# Engineering an antibody Fv against a bacterial cyclophilin-like domain

The target is a bacterial cyclophilin-like domain-containing protein: MNKLIITFMICFFSIVSYAKDNQTMTDVQIKLIMNDKIVTATLVDNETTRDFIKLLPLNLTLEDYANTEKISNLPKKLSTKGVPAGYTPSKGDIAYYAPWGNLAIFHKNFSYSRGLVILAKLDSDIELFEVQGSINVKIELIK

The starting Fv, numbered sequentially along each chain: VH: QVQLQESGPGLVKPSETLSLTCAVSGHSIEGEDVFGWIRQPPGRGLEWIGSIAVDGSTLTNPSLKSRATISVDTSKNQFSLKLNSVTAADTAVYYCARNLLGYRTLEYWGQGTLVTVSS VL: DIQLTQSPSFLSASVGDRVTIICRASQGITHNLAWYQQKPGKAPKLLIYAADELQSGVPSRFSGSGSGTEFTLTISSLQPEDFATYYCQQWDNLRITFGQGTKVEIK

Predicted structure:
Amino acid sequence: MNKLIITFMICFFSIVSYAKDNQTMTDVQIKLIMNDKIVTATLVDNETTRDFIKLLPLNLTLEDYANTEKISNLPKKLSTKGVPAGYTPSKGDIAYYAPWGNLAIFHKNFSYSRGLVILAKLDSDIELFEVQGSINVKIELIK
Amino acid sequence: QVQLQESGPGLVKPSETLSLTCAVSGHSIEGEDVFGWIRQPPGRGLEWIGSIAVDGSTLTNPSLKSRATISVDTSKNQFSLKLNSVTAADTAVYYCARNLLGYRTLEYWGQGTLVTVSS
Amino acid sequence: DIQLTQSPSFLSASVGDRVTIICRASQGITHNLAWYQQKPGKAPKLLIYAADELQSGVPSRFSGSGSGTEFTLTISSLQPEDFATYYCQQWDNLRITFGQGTKVEIK
């Protein structure tokens, strides 16, 4: 009687612990603070994103590039180990572009780019990044 | 080891187009590579002209953006510079280079080629 | 535009001396700074990137430090082969600029 109950409880705790650790990576959000406005984005879990998180909080000046995106240098190169060779970005994507070592926030769809790694997707307010001109942003993890 | 070598005419007339090619050897141009052009007038400092990633994305010195075109040809393992409407102020040693991956620093440089703009 | 000003423009030092070259940026650039060595008739050679990272194959007597607006290249014990012109370089989001150079002469 008592041994069966203990065995079941041990297995249950192990399963719950394992699932909890996995879920913390799939639900992580960041906030982008721009003057009086806050925009959130949901992280995509990969090797590059885990490196990106280590840089936060970041103060960046976003600049226009190619009328499709805002870009800013990152202070350190991120690991691209184990990530796809590239991808096709969608409007609202936040990505790392390995060749230049920059963050990119897409406010338009763009063609397949080798060396581009998805980091996050904006949850809303994509149009705030369409405004021409530099944007100062602070990026922080949401706890 | 990666080697870069510039080629092109050493003498260009004013108002004409300066055209240079950089051959890459010891390395096949890969999708994450970034290449740049830098020049140095005789006895003067370094000036960045522009850079290109293999996907064709470019950054160009604003002072030269209206005149400079940079391109990459992966099938020939080469990249190129065209500078339109040259003047004597464009006389310089021209270097091609490859970036350190993930940075905008120049890890490998060609030997440089002097281009003189003269009537 | 971010302007880089190097000091001194020229220096003369003896073998074994500690040499310090300063690069000042007109605006803060955090750690986006590199140092190059150029010998007469040769292309520049990358020494330091990201302010303080030593490039592979560069002797450990070279080091970089600083952040924001002031950066330093140090040669801890000057060698005869270190006479050259040294350039700092920054990169911002859209461009690369270089300092005007510092010529180092061996006494």

All structures and binding effects described here are computed predictions, not laboratory measurements.

## The heavy-chain loops at target W100

The first design makes the replacement heavy L59R in CDR-H2, where the leucine rests against target Y65 and W100. It is predicted to weaken binding greatly. No reliable placement on the target emerges, so contacts cannot explain the result, although a charged side chain may fit poorly between these rings in the starting arrangement. The starting Fv remains the working design.

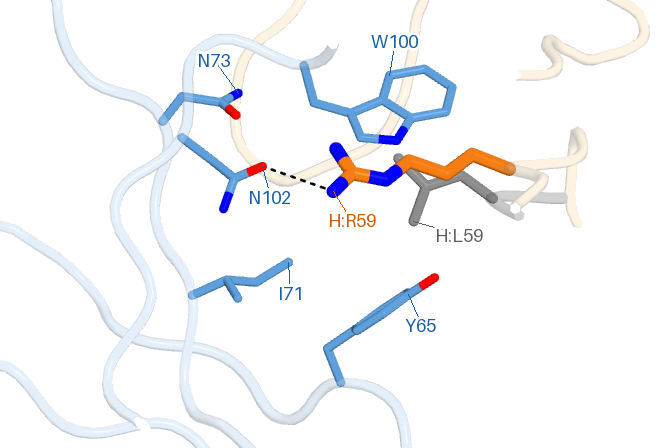
Heavy L59R near target Y65, N73, W100 and N102, with the old side chain gray, the new one orange and target residues blue. Throughout, dashed lines are the polar contacts of just the one model drawn; the description keeps to bonds found in a majority of the models.

The next design combines heavy E32D, L101E and R104E. Heavy E32 lies against target P99 and G115, heavy L101 grazes target K77, A98 and P99, and heavy R104 hydrogen-bonds to target N73 and the W100 backbone. By the score, the combination is far inferior, and it is discarded. Its binding mode is uncertain; added negative charge may be costly beside the largely nonpolar P99 and W100.

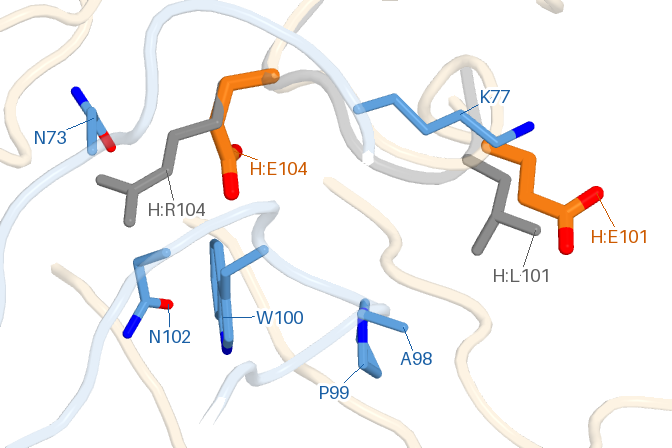
Heavy R104E and L101E with target N73, K77, P99 and W100.

## The light-chain loops and their heavy-chain neighbours

Heavy T105V is now joined by light T30S and N32F. Of the original residues, only light N32 reaches the target, brushing N73 and L74. These replacements are predicted to strengthen binding, and all enter the working design. Light F32 settles against target N73, L74 and P75, while the other two positions still make no lasting contact. A ring covering leucine and proline is a plausible source of the gain, but its effect is not isolated.

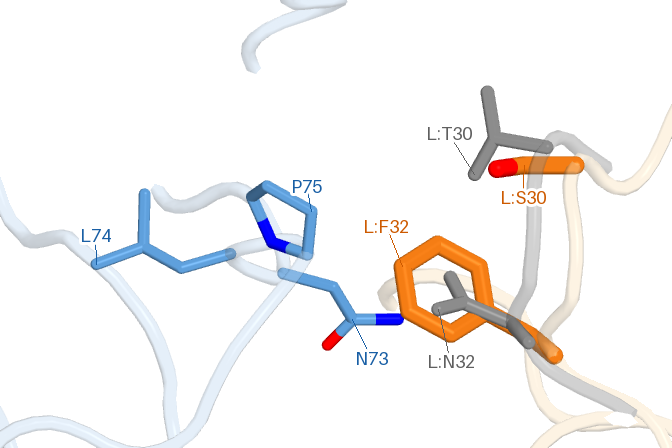
Light N32F and T30S with target N73, L74 and P75.

Light F32Y, N93G and L94I follow. They alter that ring, an asparagine that hydrogen-bonds to the backbone of target T61 and N73, and a leucine lying against target E63. Predicted binding weakens sharply, so the working design stands. The complex cannot be modelled with confidence. Glycine has no side chain to offer the target backbone and may loosen CDR-L3, though either companion could also be responsible.

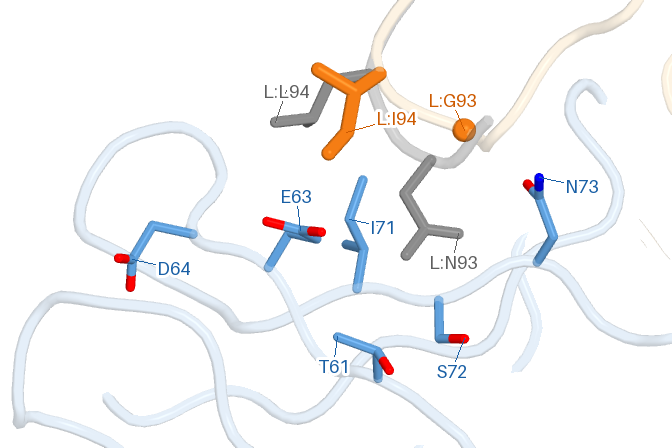
Light N93G and L94I with target T61, E63, S72 and N73.

Another design carries heavy G102F and Y103P with light L94D. The glycine skims target A98 through G101, the tyrosine leans on target K77, and the leucine meets target E63. The result is far inferior by the score and is dropped. With no dependable structure, the reasons are conjectural: phenylalanine may lack room, proline may distort CDR-H3, and aspartate may repel target E63.

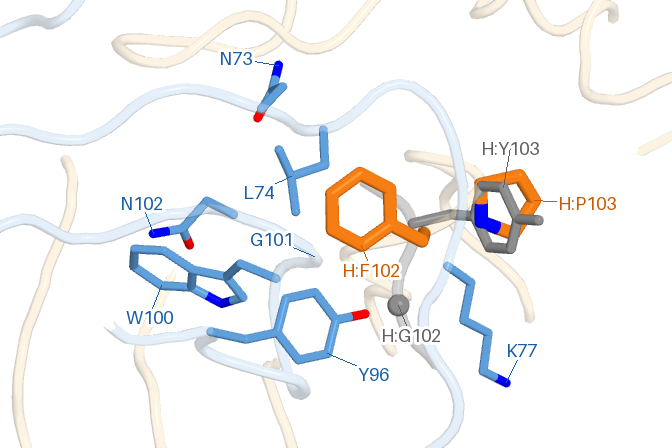
Heavy G102F and Y103P with target K77, Y96, W100 and G101.

Heavy V34M changes only a CDR-H1 valine that sits against target P99 and W100. A large weakening of binding is predicted, and valine stays. The methionine keeps W100 but loses P99, while nearby heavy E32 trades target P99 and G115 for T80 and A98. This suggests that a compact, branched side chain seats the loop better than a long, flexible one.

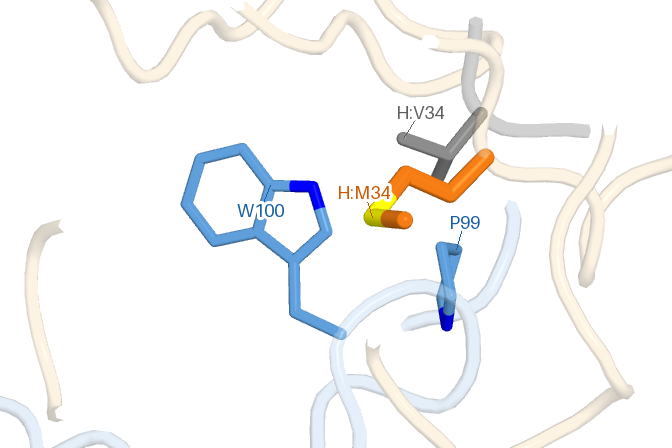
Heavy V34M with target P99 and W100.

Next come heavy S57D and L101Y with light F32W. The serine hydrogen-bonds to target Y97 and touches W100, the leucine lies at the fringe of target K77, A98 and P99, and the phenylalanine covers target N73 through P75. This set is predicted to weaken binding markedly and is not kept. No clear binding geometry is found. The larger rings may crowd the interface, or aspartate may be hard to bury beside the target's aromatic residues.

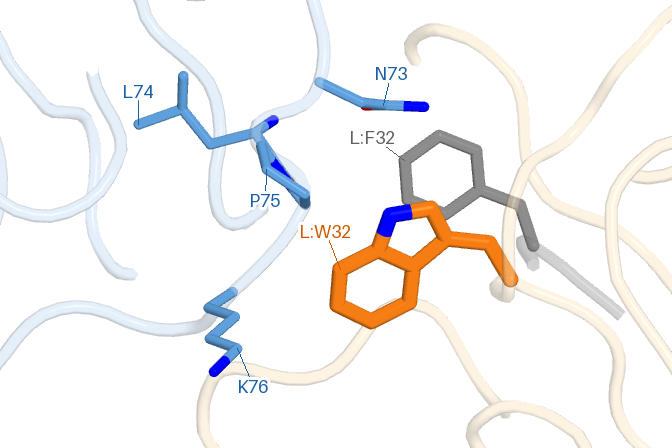
Light F32W with target N73, L74, P75 and K76.

Heavy Y103I is paired with light N93K, replacing the ring against target K77 and the amide bonded to the backbone of target T61 and N73. The pair proves far inferior by the score, leaving the working design unchanged. Its placement is unresolved. Although target E63 is nearby, lysine may be too long to reproduce the asparagine's bonds, and isoleucine may cover K77 less well than a flat ring.

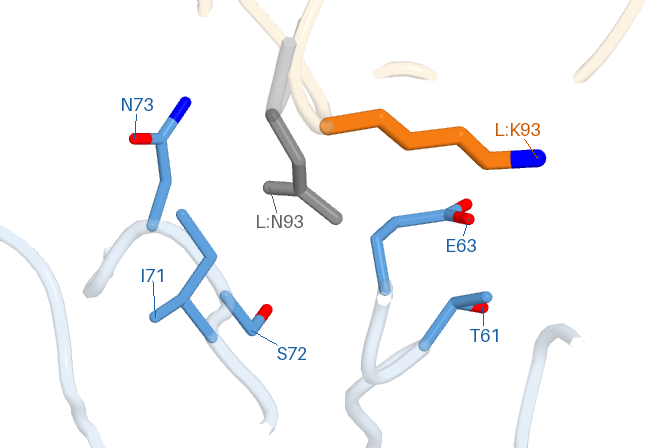
Light N93K with target T61, E63, S72 and N73.

A further design introduces heavy I52P with light F32Y and L94E. Heavy I52 has no persistent target contact, light F32 covers target N73 through P75, and light L94 adjoins target E63. Binding is predicted to weaken substantially, and none is retained. Again there is no trustworthy complex to inspect. Proline could disturb CDR-H2 without touching the target, and glutamate would bring like charges together at E63.

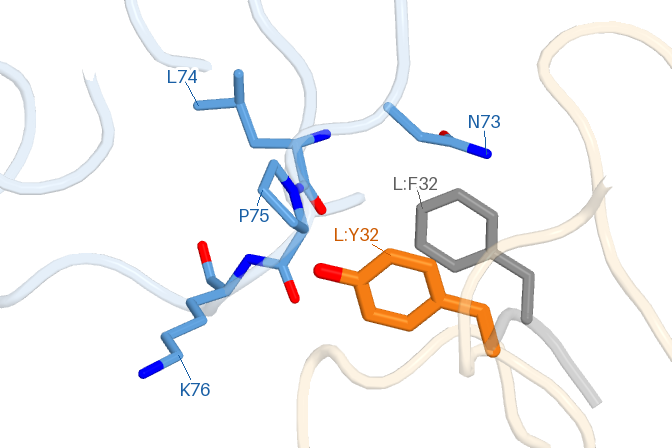
Light F32Y with target N73, L74, P75 and K76.

## The surface around target Y97 and W100

Consider heavy A53L and R104N together with light H31I. The alanine touches target Y97 and W100, the arginine hydrogen-bonds to target N73, and the histidine rests on target P75 and bonds to its backbone. This design is superior by the score and becomes the working design.

Heavy L53 now reaches target P99 as well, light I31 stays on P75 without the hydrogen bond, and heavy N104 only grazes target W100. New hydrogen bonds link heavy Y103 to the target K77 backbone and the light W91 backbone to target N73. Meanwhile, heavy D55 releases target Y97, and heavy T58 and L59 leave target Y65. Fuller nonpolar packing may outweigh these losses, but no single replacement can be credited.

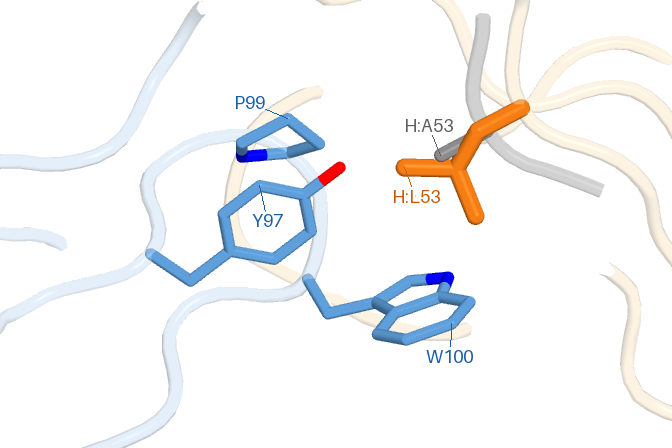
Heavy A53L with target Y97, P99 and W100.

Heavy G31Y and Y103L are then made together. The glycine scarcely reaches target R114, whereas the tyrosine lies along target K77 and bonds to its backbone. The pair is predicted to weaken binding and is set aside. Heavy Y31 engages target Y97, P99 and R114, but heavy L103 exchanges target K77 for K76, and heavy V34 and L53 both lose P99. The added contacts apparently do not repay those given up.

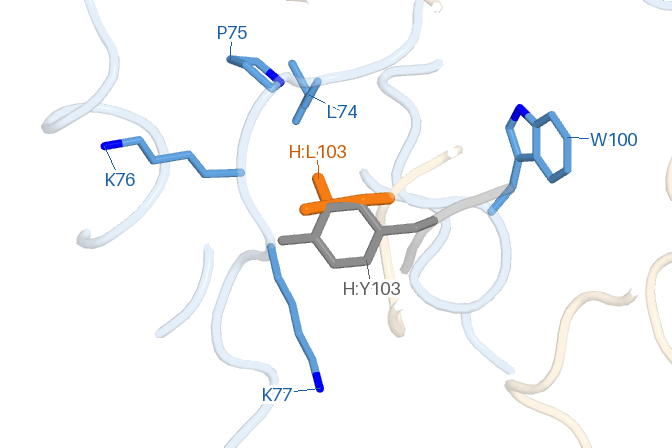
Heavy Y103L with target P75, K76 and K77.

Heavy L59R returns in the present background, where the leucine touches target W100 but no longer Y65. This time it is predicted to strengthen binding, and it joins the working design. The Fv shifts, and the arginine lies on W100 while hydrogen-bonding to target N73 and N102. Heavy S51 and S57 also engage W100, although some contact with target P99 and G115 is lost. Arginine seems suited here because its stem can cover a ring while its tip reaches polar groups. Since the same replacement fares so differently in the starting Fv, the intervening changes probably make this arrangement accessible.

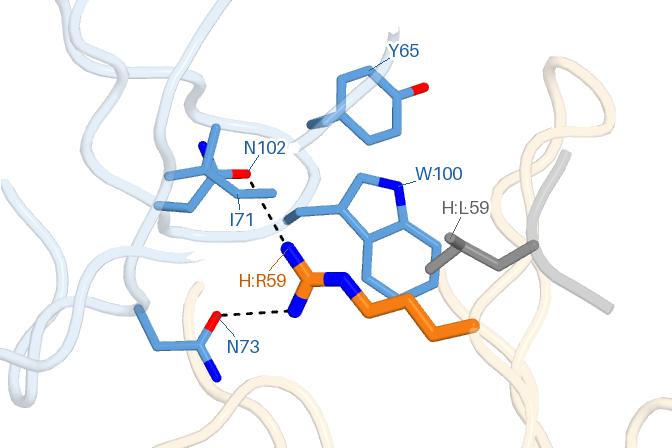
Heavy L59R with target Y65, N73, W100 and N102.

## The charged residues and the aromatic patch

Light R95A removes a CDR-L3 arginine that forms a salt bridge with target E63. The design is far inferior by the score, so the arginine is kept. Alanine makes no stable contact, the Fv moves, and heavy S57 and R59 lose their hydrogen bonds to the target. The salt bridge therefore appears to help orient both chains.

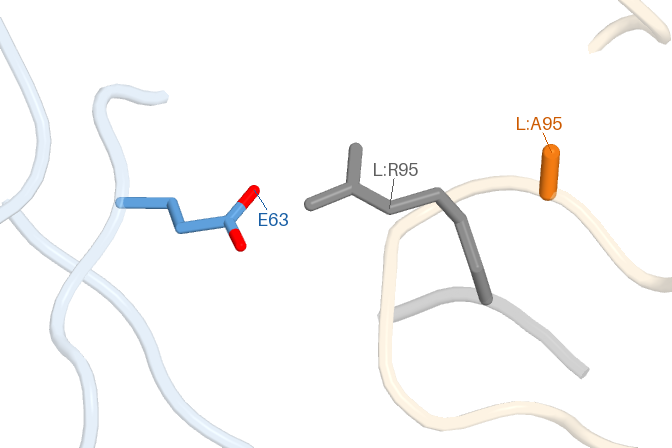
Light R95A with target E63.

Heavy G31D and light D92H alter two little-used positions: the glycine has no consistent partner, and the aspartate only brushes target T61, S72 and N73. Together they are predicted to strengthen binding, and both are carried forward. Heavy D31 forms a salt bridge with target R114, while light H92 bonds to the target N59 backbone and rests against L60. Either or both may help, apparently by extending the interface without disturbing it.

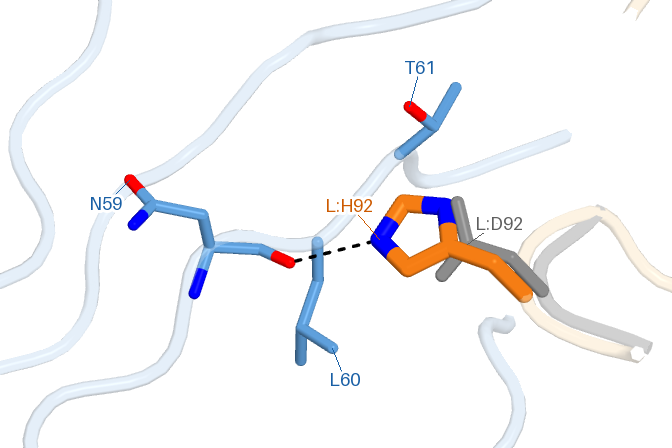
Light D92H with target N59, L60 and T61.

Heavy L53F enlarges the side chain nestled among target Y97, P99 and W100. Predicted binding weakens greatly, and leucine is retained. The ring keeps those partners and adds target R114, yet hydrogen bonds disappear between heavy S57 and N104 and target W100, and between heavy R59 and target N73. Phenylalanine probably overfills a space that leucine fits, displacing its neighbours.

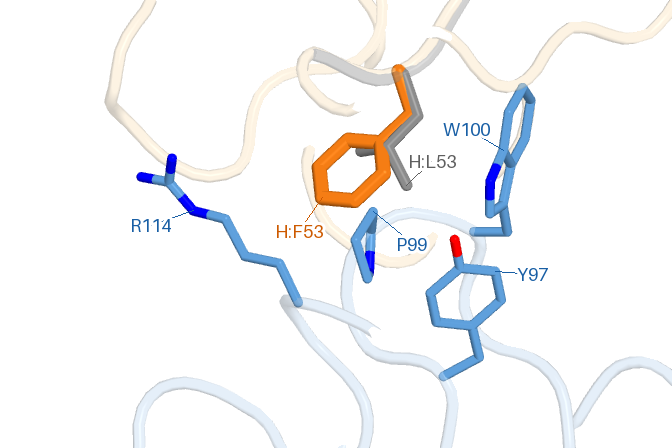
Heavy L53F with target Y97, P99, W100 and R114.

Heavy T58S and R59I are combined with light E53W. The threonine skims target W100, the arginine covers that ring and bonds to target N73 and N102, and the glutamate forms a salt bridge with target K76. By the score this design is far inferior, and it is not adopted. In a shifted complex, heavy S58 loses contact, heavy I59 hardly reaches W100, and heavy S57 and N104 no longer bond to it. Light W53 still touches K76 but cannot pair with its charge. Lost polar interactions on both chains are the likely cause, in unknown proportions.

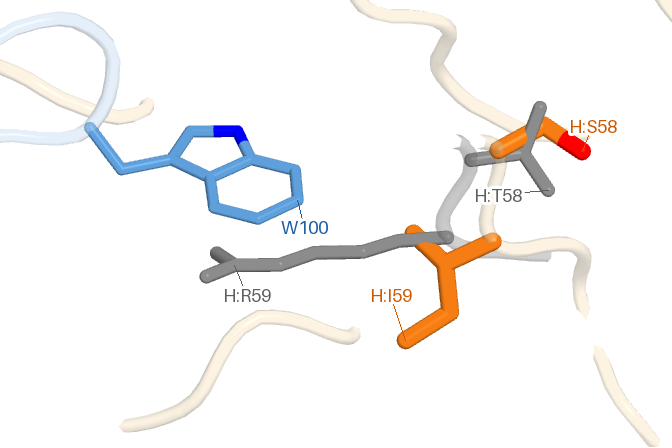
Heavy R59I and T58S with target W100.

## The interface as a whole

The best design carries heavy G31D, A53L, L59R, R104N and T105V with light T30S, H31I, N32F and D92H. It is far superior to the starting Fv by the score, and its interface is predicted with confidence.

Its sequence: VH: QVQLQESGPGLVKPSETLSLTCAVSGHSIEDEDVFGWIRQPPGRGLEWIGSILVDGSTRTNPSLKSRATISVDTSKNQFSLKLNSVTAADTAVYYCARNLLGYNVLEYWGQGTLVTVSS VL: DIQLTQSPSFLSASVGDRVTIICRASQGISIFLAWYQQKPGKAPKLLIYAADELQSGVPSRFSGSGSGTEFTLTISSLQPEDFATYYCQQWHNLRITFGQGTKVEIK

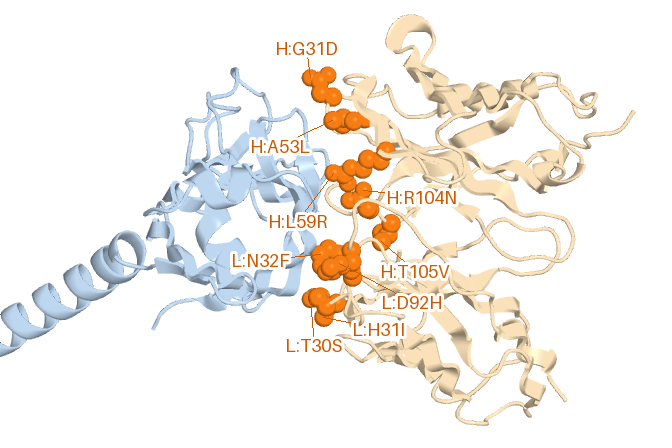
The final complex, with the target pale blue, the binder pale orange and side chains that differ from the start as orange spheres.

Around target Y97, P99 and W100, the predictions favor moderately sized aliphatic residues: valine at heavy 34 and leucine at heavy 53. Small polar residues, heavy S51, S57 and N104, also meet W100. Arginine at heavy 59 links that ring to target N73 and N102, provided the surrounding sequence accommodates it.

Along target N73 through K77, the favored design presents nonpolar and aromatic surfaces through light I31, F32 and W91 and heavy Y103. Light H92 and L94 extend coverage to the target's strands. Complementary charges complete the site: light R95 with target E63, light E53 with target K76, and heavy D31 with target R114. Only the first pairing is tested alone.

The predictions argue most directly against methionine at heavy 34, phenylalanine at heavy 53 and loss of the light R95 salt bridge. More tentatively, because the evidence comes from combined replacements, they disfavor acids at light 94, larger rings at light 32, and replacing light N93 or heavy Y103. Added contact is favored chiefly when it preserves the hydrogen bonds around target W100 and N73.